# A nanobody against a Thermofilum MPN domain

The nanobody covered a patch of the MPN domain-containing protein from Thermofilum made of two strand segments, their adjoining loops and one face of a helix.

Target sequence: MNLQIDHSVVPIVKIYVLRLSREAYLDLYHHISEKYPLEACGILLGRIENGIAIVTRILPLRNIKESRTEFWIDEKEWIGKILEAQKQGLEYIGLYHSHPDAEPLPSPSDRHRMLECPGEVWLIVGYSPSSLTMAAYRVGDDGYSLLSLQVQKSI

Starting nanobody: QVQLVESGGGPVEAGGSLRLSCAASGRDLDDLALAWFRQAPGKEREFLSVLVDGIIITSIADSVKGRFTMSRDPAKITVYLQMNGLKPEDTAVYYCAAGEDEIINFNGYGPSFSDWGQGTQVTVSS

Backbone model:
Amino acid sequence: MNLQIDHSVVPIVKIYVLRLSREAYLDLYHHISEKYPLEACGILLGRIENGIAIVTRILPLRNIKESRTEFWIDEKEWIGKILEAQKQGLEYIGLYHSHPDAEPLPSPSDRHRMLECPGEVWLIVGYSPSSLTMAAYRVGDDGYSLLSLQVQKSI
Amino acid sequence: QVQLVESGGGPVEAGGSLRLSCAASGRDLDDLALAWFRQAPGKEREFLSVLVDGIIITSIADSVKGRFTMSRDPAKITVYLQMNGLKPEDTAVYYCAAGEDEIINFNGYGPSFSDWGQGTQVTVSS
Repeated sequence: MNLQIDHSVVPIVKIYVLRLSREAYLDLYHHISEKYPLEACGILLGRIENGIAIVTRILPLRNIKESRTEFWIDEKEWIGKILEAQKQGLEYIGLYHSHPDAEPLPSPSDRHRMLECPGEVWLIVGYSPSSLTMAAYRVGDDGYSLLSLQVQKSI
Repeated sequence: QVQLVESGGGPVEAGGSLRLSCAASGRDLDDLALAWFRQAPGKEREFLSVLVDGIIITSIADSVKGRFTMSRDPAKITVYLQMNGLKPEDTAVYYCAAGEDEIINFNGYGPSFSDWGQGTQVTVSS
């Protein structure tokens, strides 16, 4: 199922940097490691200031495929969580998912889904028990590009 | 100030392995991010891997893919870089770096740090 985004819930703001706050970074790591060797996925939430998307919270989404190589989300769960987060003063930044034992490069399936959802940030995390790799992408009308990525070490 | 001492470099034949060590000393070592970089002659400095809050983040560059593994000694402020399948292109000075900065930037060249070791030369012969 193709992911279609209502632009009324996705901010149309130019983003150059993705910053993971320490709490969001640790929660992301814990979720991905707990789901390993299955793909984990979820929502990036926080605020956007001066072209920097600051992720202060993540919300896991159920990967309805339960797969090592694919992830699929329930669109109603996804939209519902975004709307509830917005009521709490958080902005929707985008999605994350993991590539167990693989690079954080968009798969052909990822590329198709990313290009259908312009204006989003996608964070892909390559995970193994020994280390992780991360890449953040901004999806625009003309494709996608790598974002500068920051990790906040302390609160 | 943080002091960083790299060791374990030297000549090695193509296909060989080396393990580099970096010992950190100085004030307030518990909150440091510790990283490995390398710089080949005439090239820009290349980020390899960093330890942050107990989590190892590795460069997405193809040149690092699957051949270099960072680790730490759980009893000490010592980090290692295990390098396998070495190629002549891996010839470089390898650096350990440390940072206390609140934000670690991966701005296309990896993170930036203020404290650097002297480096250890790795020379891979064909």

With each chain numbered sequentially, CDR2 lay against the target's Ser131–Met134 strand and helical Arg22, Tyr25 and Tyr29, while CDR3 followed the target from Leu149 to Lys153. All structures and outcomes here were computed, and no affinity was measured.

## The strand edges

The first design changed threonine 58 to asparagine, glutamate 102 to aspartate and isoleucine 104 to valine, and was expected to enhance affinity. Asn58 preserved hydrogen bonds to the target's Ser131 and Leu132 but lost contact with Thr133. Both CDR3 residues stayed paired with the target backbone, and the shorter Asp102 added a hydrogen bond to target Ser154. That bond may have helped, though no mutation was tested alone. This became the working design.

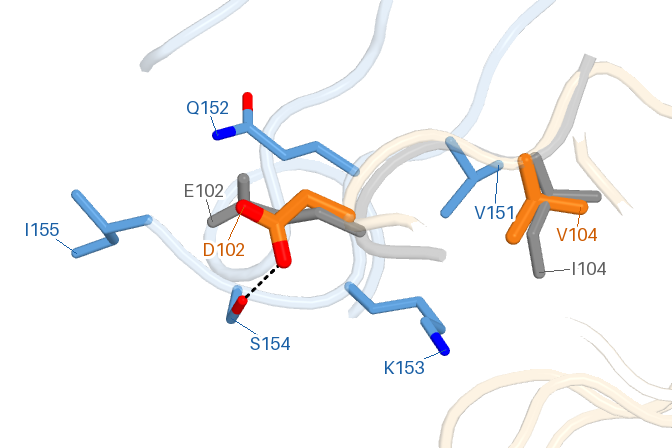
Glutamate 102 to aspartate and isoleucine 104 to valine beside target Val151–Ile155, with old side chains gray, new ones orange and the target blue. Throughout, dashed lines are the polar contacts of just the one model drawn; the description keeps to bonds found in a majority of the models.

Changing aspartate 53 to asparagine, valine 104 to threonine and phenylalanine 106 to arginine was expected to reduce affinity sharply. The complex could not be modelled reliably. Asp53 had formed a salt bridge with target Arg22, and Phe106 had rested against Met134, Leu149 and Val151, a greasy surface probably unsuited to arginine's charge.

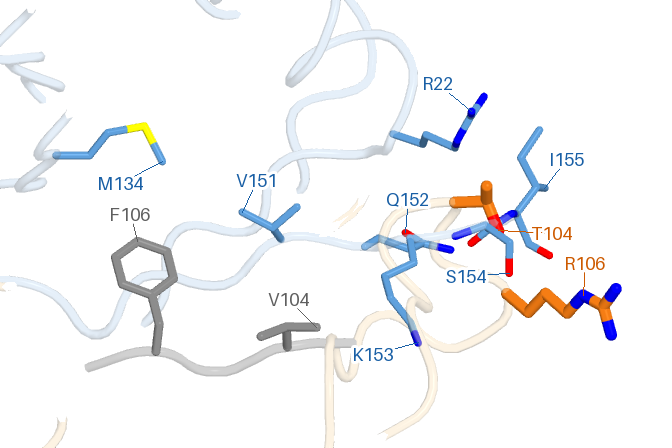
Phenylalanine 106 to arginine and valine 104 to threonine, overlaid on the earlier pose near target Met134 and Val151–Lys153.

Asparagine 58 to leucine with phenylalanine 106 to tyrosine also brought a large predicted loss of affinity. No dependable pose emerged. Leucine cannot make a side-chain hydrogen bond to target Ser131, and tyrosine may have pushed a hydroxyl into the nonpolar patch.

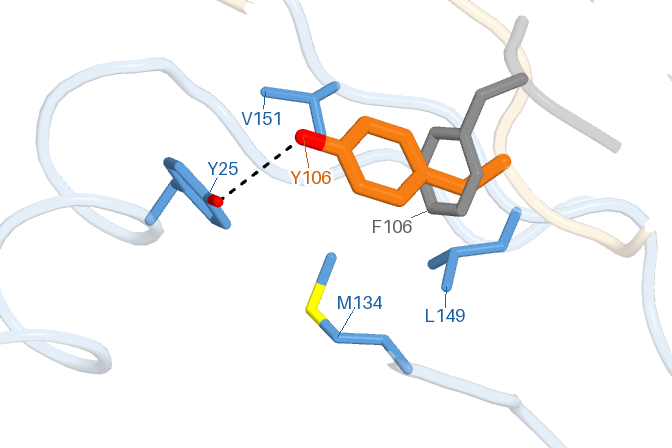
Phenylalanine 106 to tyrosine near target Met134, Leu149 and Val151.

## CDR2 and the flanking contacts

With alanine 33 to serine, isoleucine 56 to leucine and isoleucine 57 to tyrosine, affinity was expected to fall steeply. Positions 33 and 56 only grazed the target, before and after. Ile57 had nestled among the target's Tyr25, Leu132 and Met134, whereas tyrosine kept only Met134, suggesting a poor fit for the ring.

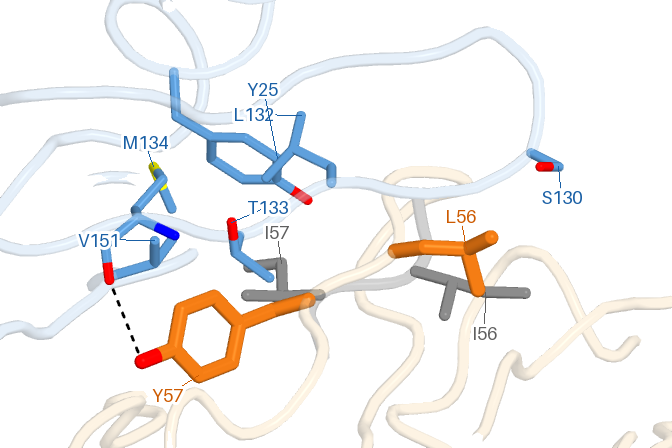
Isoleucine 57 to tyrosine and isoleucine 56 to leucine near target Tyr25, Leu132 and Met134.

Leucine 32 to methionine, isoleucine 57 to valine and aspartate 101 to phenylalanine were together expected to reduce affinity greatly. The nanobody's placement became uncertain. Leu32 had brushed target Lys153, and Asp101 had bonded to it through its backbone. Valine may have underfilled the space at 57, but the cause was unresolved.

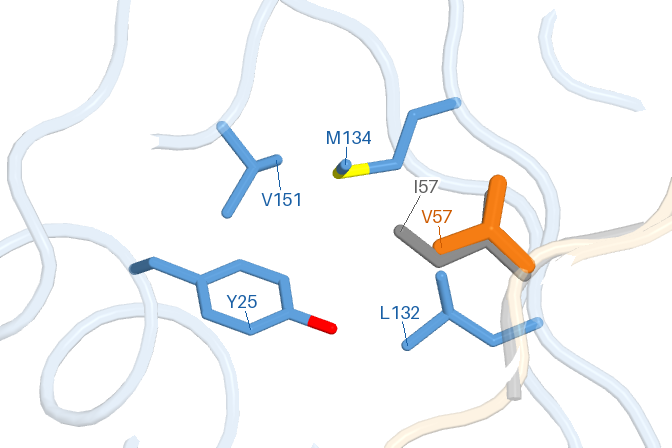
Isoleucine 57 to valine, overlaid on the earlier pose near target Tyr25, Leu132 and Met134.

The next design, with isoleucine 56 to valine, serine 59 to tyrosine and asparagine 107 to valine, was predicted to bind far more weakly. It lacked a trustworthy pose. Ile56 and Ser59 had been peripheral, but Asn107 had hydrogen-bonded to the backbone of target Leu147, which valine's side chain cannot do.

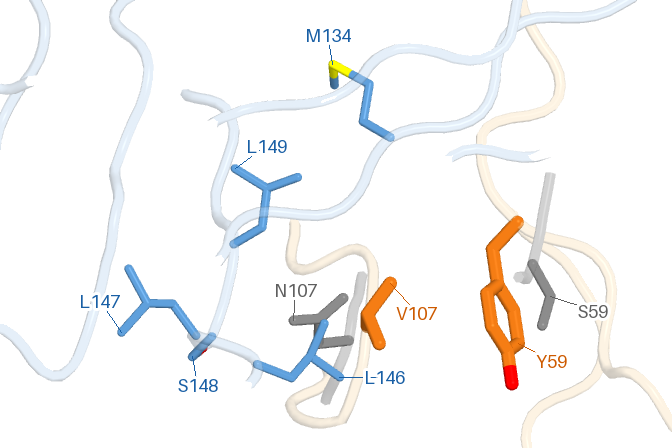
Asparagine 107 to valine and serine 59 to tyrosine, with target Met134 and Leu146–Leu149.

Isoleucine 56 to histidine plus isoleucine 103 to phenylalanine was expected to reduce affinity substantially. Phe103 kept isoleucine's target partners, Arg19, Gln150 and Gln152, while the faint contact at 56 moved from Leu132 to Ser130. Elsewhere, binder Val52 lost its packing against Tyr25 and Asp102 its bond to Ser154. These modest shifts did not readily explain so large a drop.

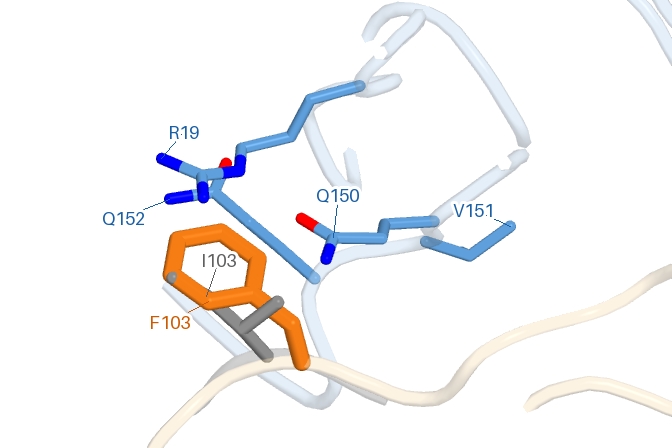
Isoleucine 103 to phenylalanine beside target Arg19, Gln150 and Gln152.

Predicted affinity also dropped heavily with serine 59 to proline, valine 104 to alanine and asparagine 107 to aspartate. The binding geometry was unresolved. Proline could have distorted CDR2, alanine offers less surface to target Lys153, and aspartate cannot donate a side-chain hydrogen bond to the Leu147 backbone.

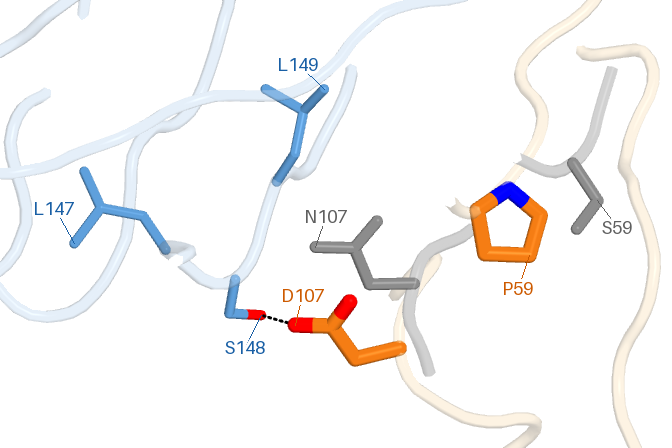
Asparagine 107 to aspartate and serine 59 to proline, with target Leu147–Leu149.

Pairing aspartate 53 to asparagine with asparagine 58 to leucine was expected to reduce affinity severely. No credible complex formed in the model. The pair removed the charge facing target Arg22 and the polar group facing Ser131. Both designs containing Leu58 had fared badly, hinting that this position needed polarity.

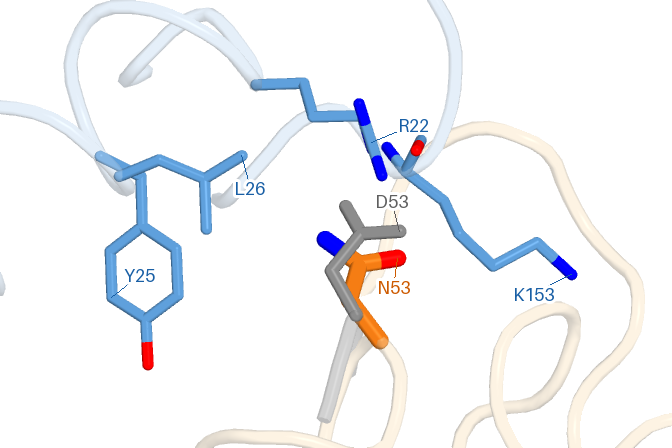
Aspartate 53 to asparagine near target Arg22, Tyr25 and Lys153.

## CDR3 along the target's last strand

Asparagine 105 to threonine and phenylalanine 106 to valine were jointly expected to enhance affinity. Thr105 only skimmed target Gln150, where asparagine had packed. Val106 gave up Met134, kept Leu149 and Val151, and restored a backbone hydrogen bond with Leu149 seen in the starting nanobody. Binder Asn107 also bonded to that backbone, and Val52 reached Val151. Beta-branched residues favor extended backbones, so the pair may have improved strand pairing. This became the working design.

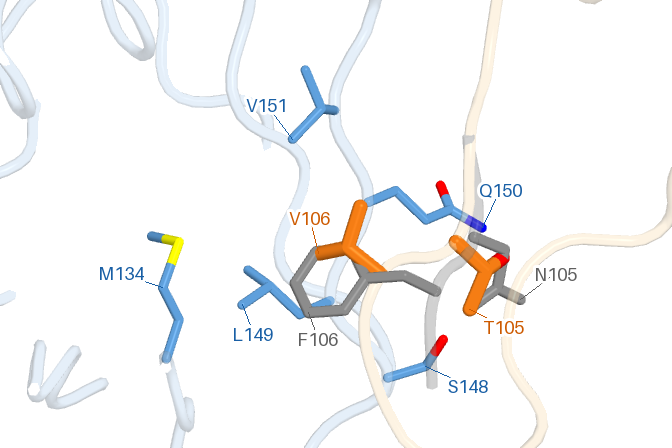
Phenylalanine 106 to valine and asparagine 105 to threonine along target Ser148–Val151.

## Between the helix and target Lys153

Aspartate 28 to glycine, valine 52 to isoleucine and aspartate 53 to asparagine left predicted affinity essentially unchanged. Position 28 had no lasting target contact either way, and Ile52 retained valine's contacts with target Tyr25, Val151 and Lys153. Asn53 traded the Arg22 salt bridge for a hydrogen bond to the Lys153 backbone, perhaps an even exchange. The working design stayed.

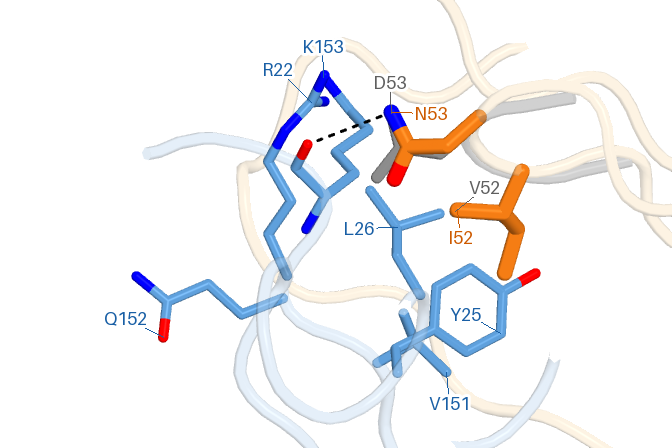
Valine 52 to isoleucine and aspartate 53 to asparagine among target Arg22, Tyr25 and Lys153.

Combining valine 52 to isoleucine and aspartate 53 to asparagine with glutamate 100 to serine was likewise expected to be neutral. Asn53 made the same exchange, and Ser100's backbone bonded to target Lys153, which glutamate had merely brushed. Binder Val106 and Asn107 lost some strand contacts, possibly offsetting that gain. These mutations were not kept.

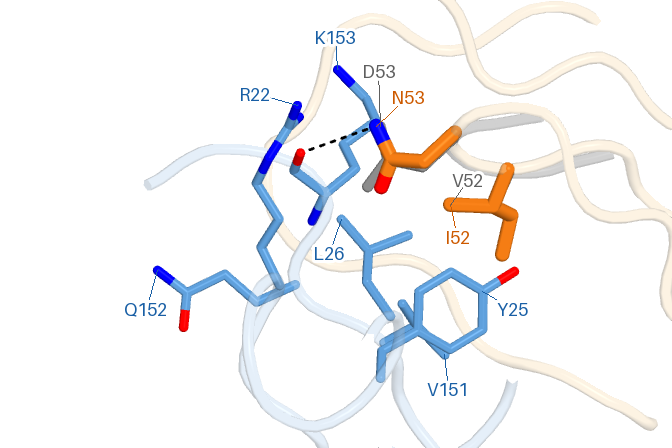
Valine 52 to isoleucine and aspartate 53 to asparagine near target Arg22, Val151 and Lys153.

Valine 52 to isoleucine with isoleucine 57 to valine was expected to reduce affinity. Both positions kept their partners, with Val57 still against target Tyr25 and Met134. Because Ile52 had been tolerated in other combinations, the likelier cause was looser packing from the missing methyl group at 57.

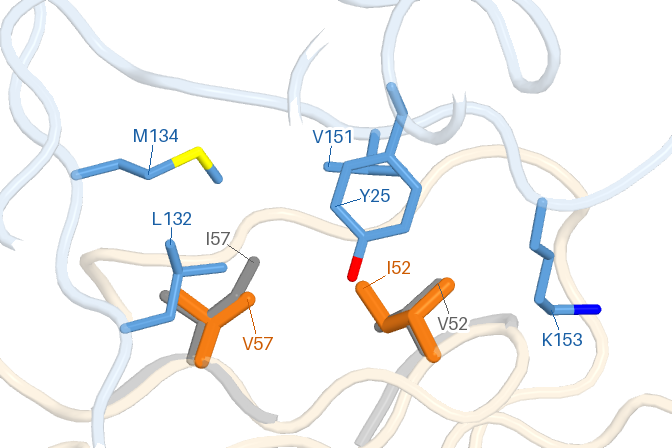
Valine 52 to isoleucine and isoleucine 57 to valine near target Tyr25, Met134 and Val151.

Little change in affinity was expected from aspartate 30 to glycine with aspartate 53 to asparagine. Neither residue at 30 engaged the target steadily. Asn53 again left target Arg22 for the Lys153 backbone, and also met Tyr25. The salt bridge thus seemed replaceable in this background, though the working design retained it.

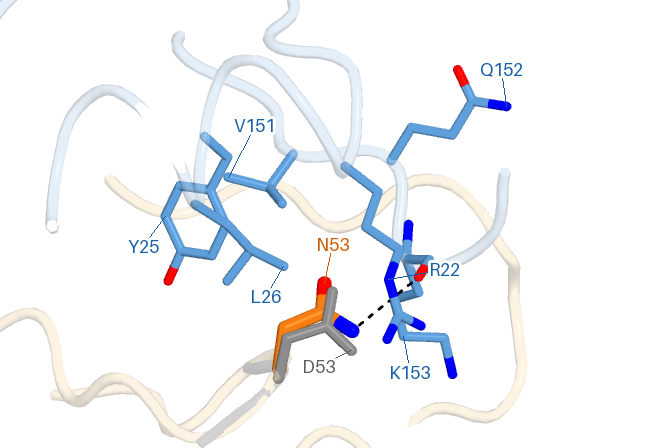
Aspartate 53 to asparagine among target Arg22, Tyr25 and Lys153.

For valine 52 to tryptophan with valine 104 to glutamine, a major reduction in affinity was expected. The nanobody could not be placed with confidence. Both valines had leaned against target Lys153. Tryptophan was probably too bulky beside Tyr25 and Val151, and glutamine gave up a compact, strand-favoring side chain.

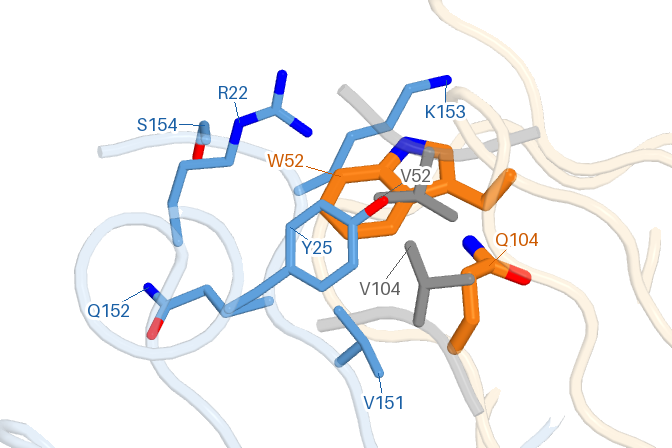
Valine 52 to tryptophan and valine 104 to glutamine near target Tyr25, Val151 and Lys153.

Valine 52 to isoleucine, glycine 99 to threonine and asparagine 107 to serine made no appreciable difference to predicted affinity. Ile52 held the same contacts, and Thr99 turned a faint touch on target Lys153 into a backbone hydrogen bond. Ser107 lost the Leu147 bond but paired with the Leu149 backbone, while binder Tyr109 gained bonds to Ser148 and Gln150, perhaps compensating. The working design stood.

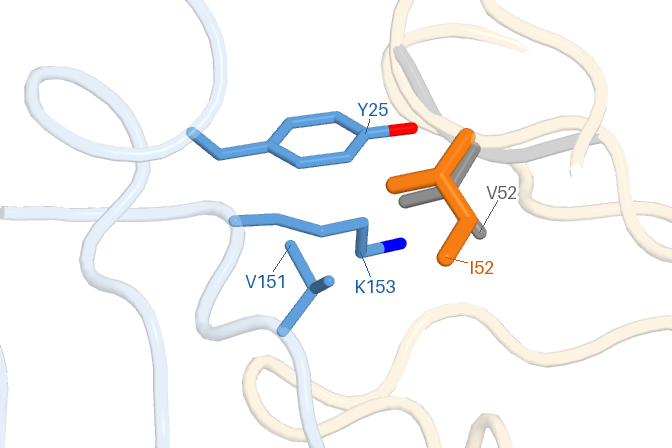
Valine 52 to isoleucine among target Tyr25, Val151 and Lys153.

## What the surface favored

The best design carried Asn58, Asp102, Val104, Thr105 and Val106. Its interface was modelled with confidence, and its predicted affinity was far above that of the starting nanobody.

Final sequence: QVQLVESGGGPVEAGGSLRLSCAASGRDLDDLALAWFRQAPGKEREFLSVLVDGIIINSIADSVKGRFTMSRDPAKITVYLQMNGLKPEDTAVYYCAAGEDDIVTVNGYGPSFSDWGQGTQVTVSS

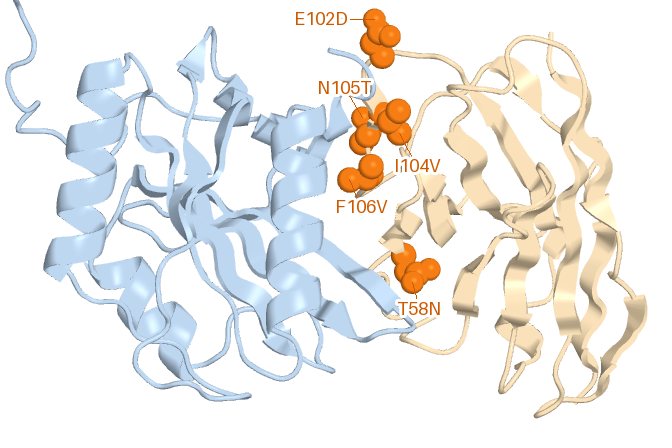
The final complex, with the target pale blue, the binder pale orange and side chains that differ from the start as orange spheres.

The predictions favored backbone pairing with both target strands: binder Asn58 with Leu132, and binder Asp102, Val104 and Val106 with Lys153, Val151 and Leu149. Compact beta-branched residues suited binder positions 104–106, and small polar ones suited 58, 102 and 107. Against the target helix, they favored valine or isoleucine at 52, isoleucine at 57, and aspartate or, in the later background, asparagine at 53. Binder Ile55, Ile60 and Ile103 supplied further packing, and framework Lys65 formed a salt bridge with target Glu103.

The predictions argued against large aromatics at binder positions 52 and 57, valine at 57, leucine at 58, arginine or tyrosine at 106, and valine or aspartate at 107. Every design that replaced Ile56 or Val104 also fared badly. Since mutations always came in groups, these remain inferences about single positions.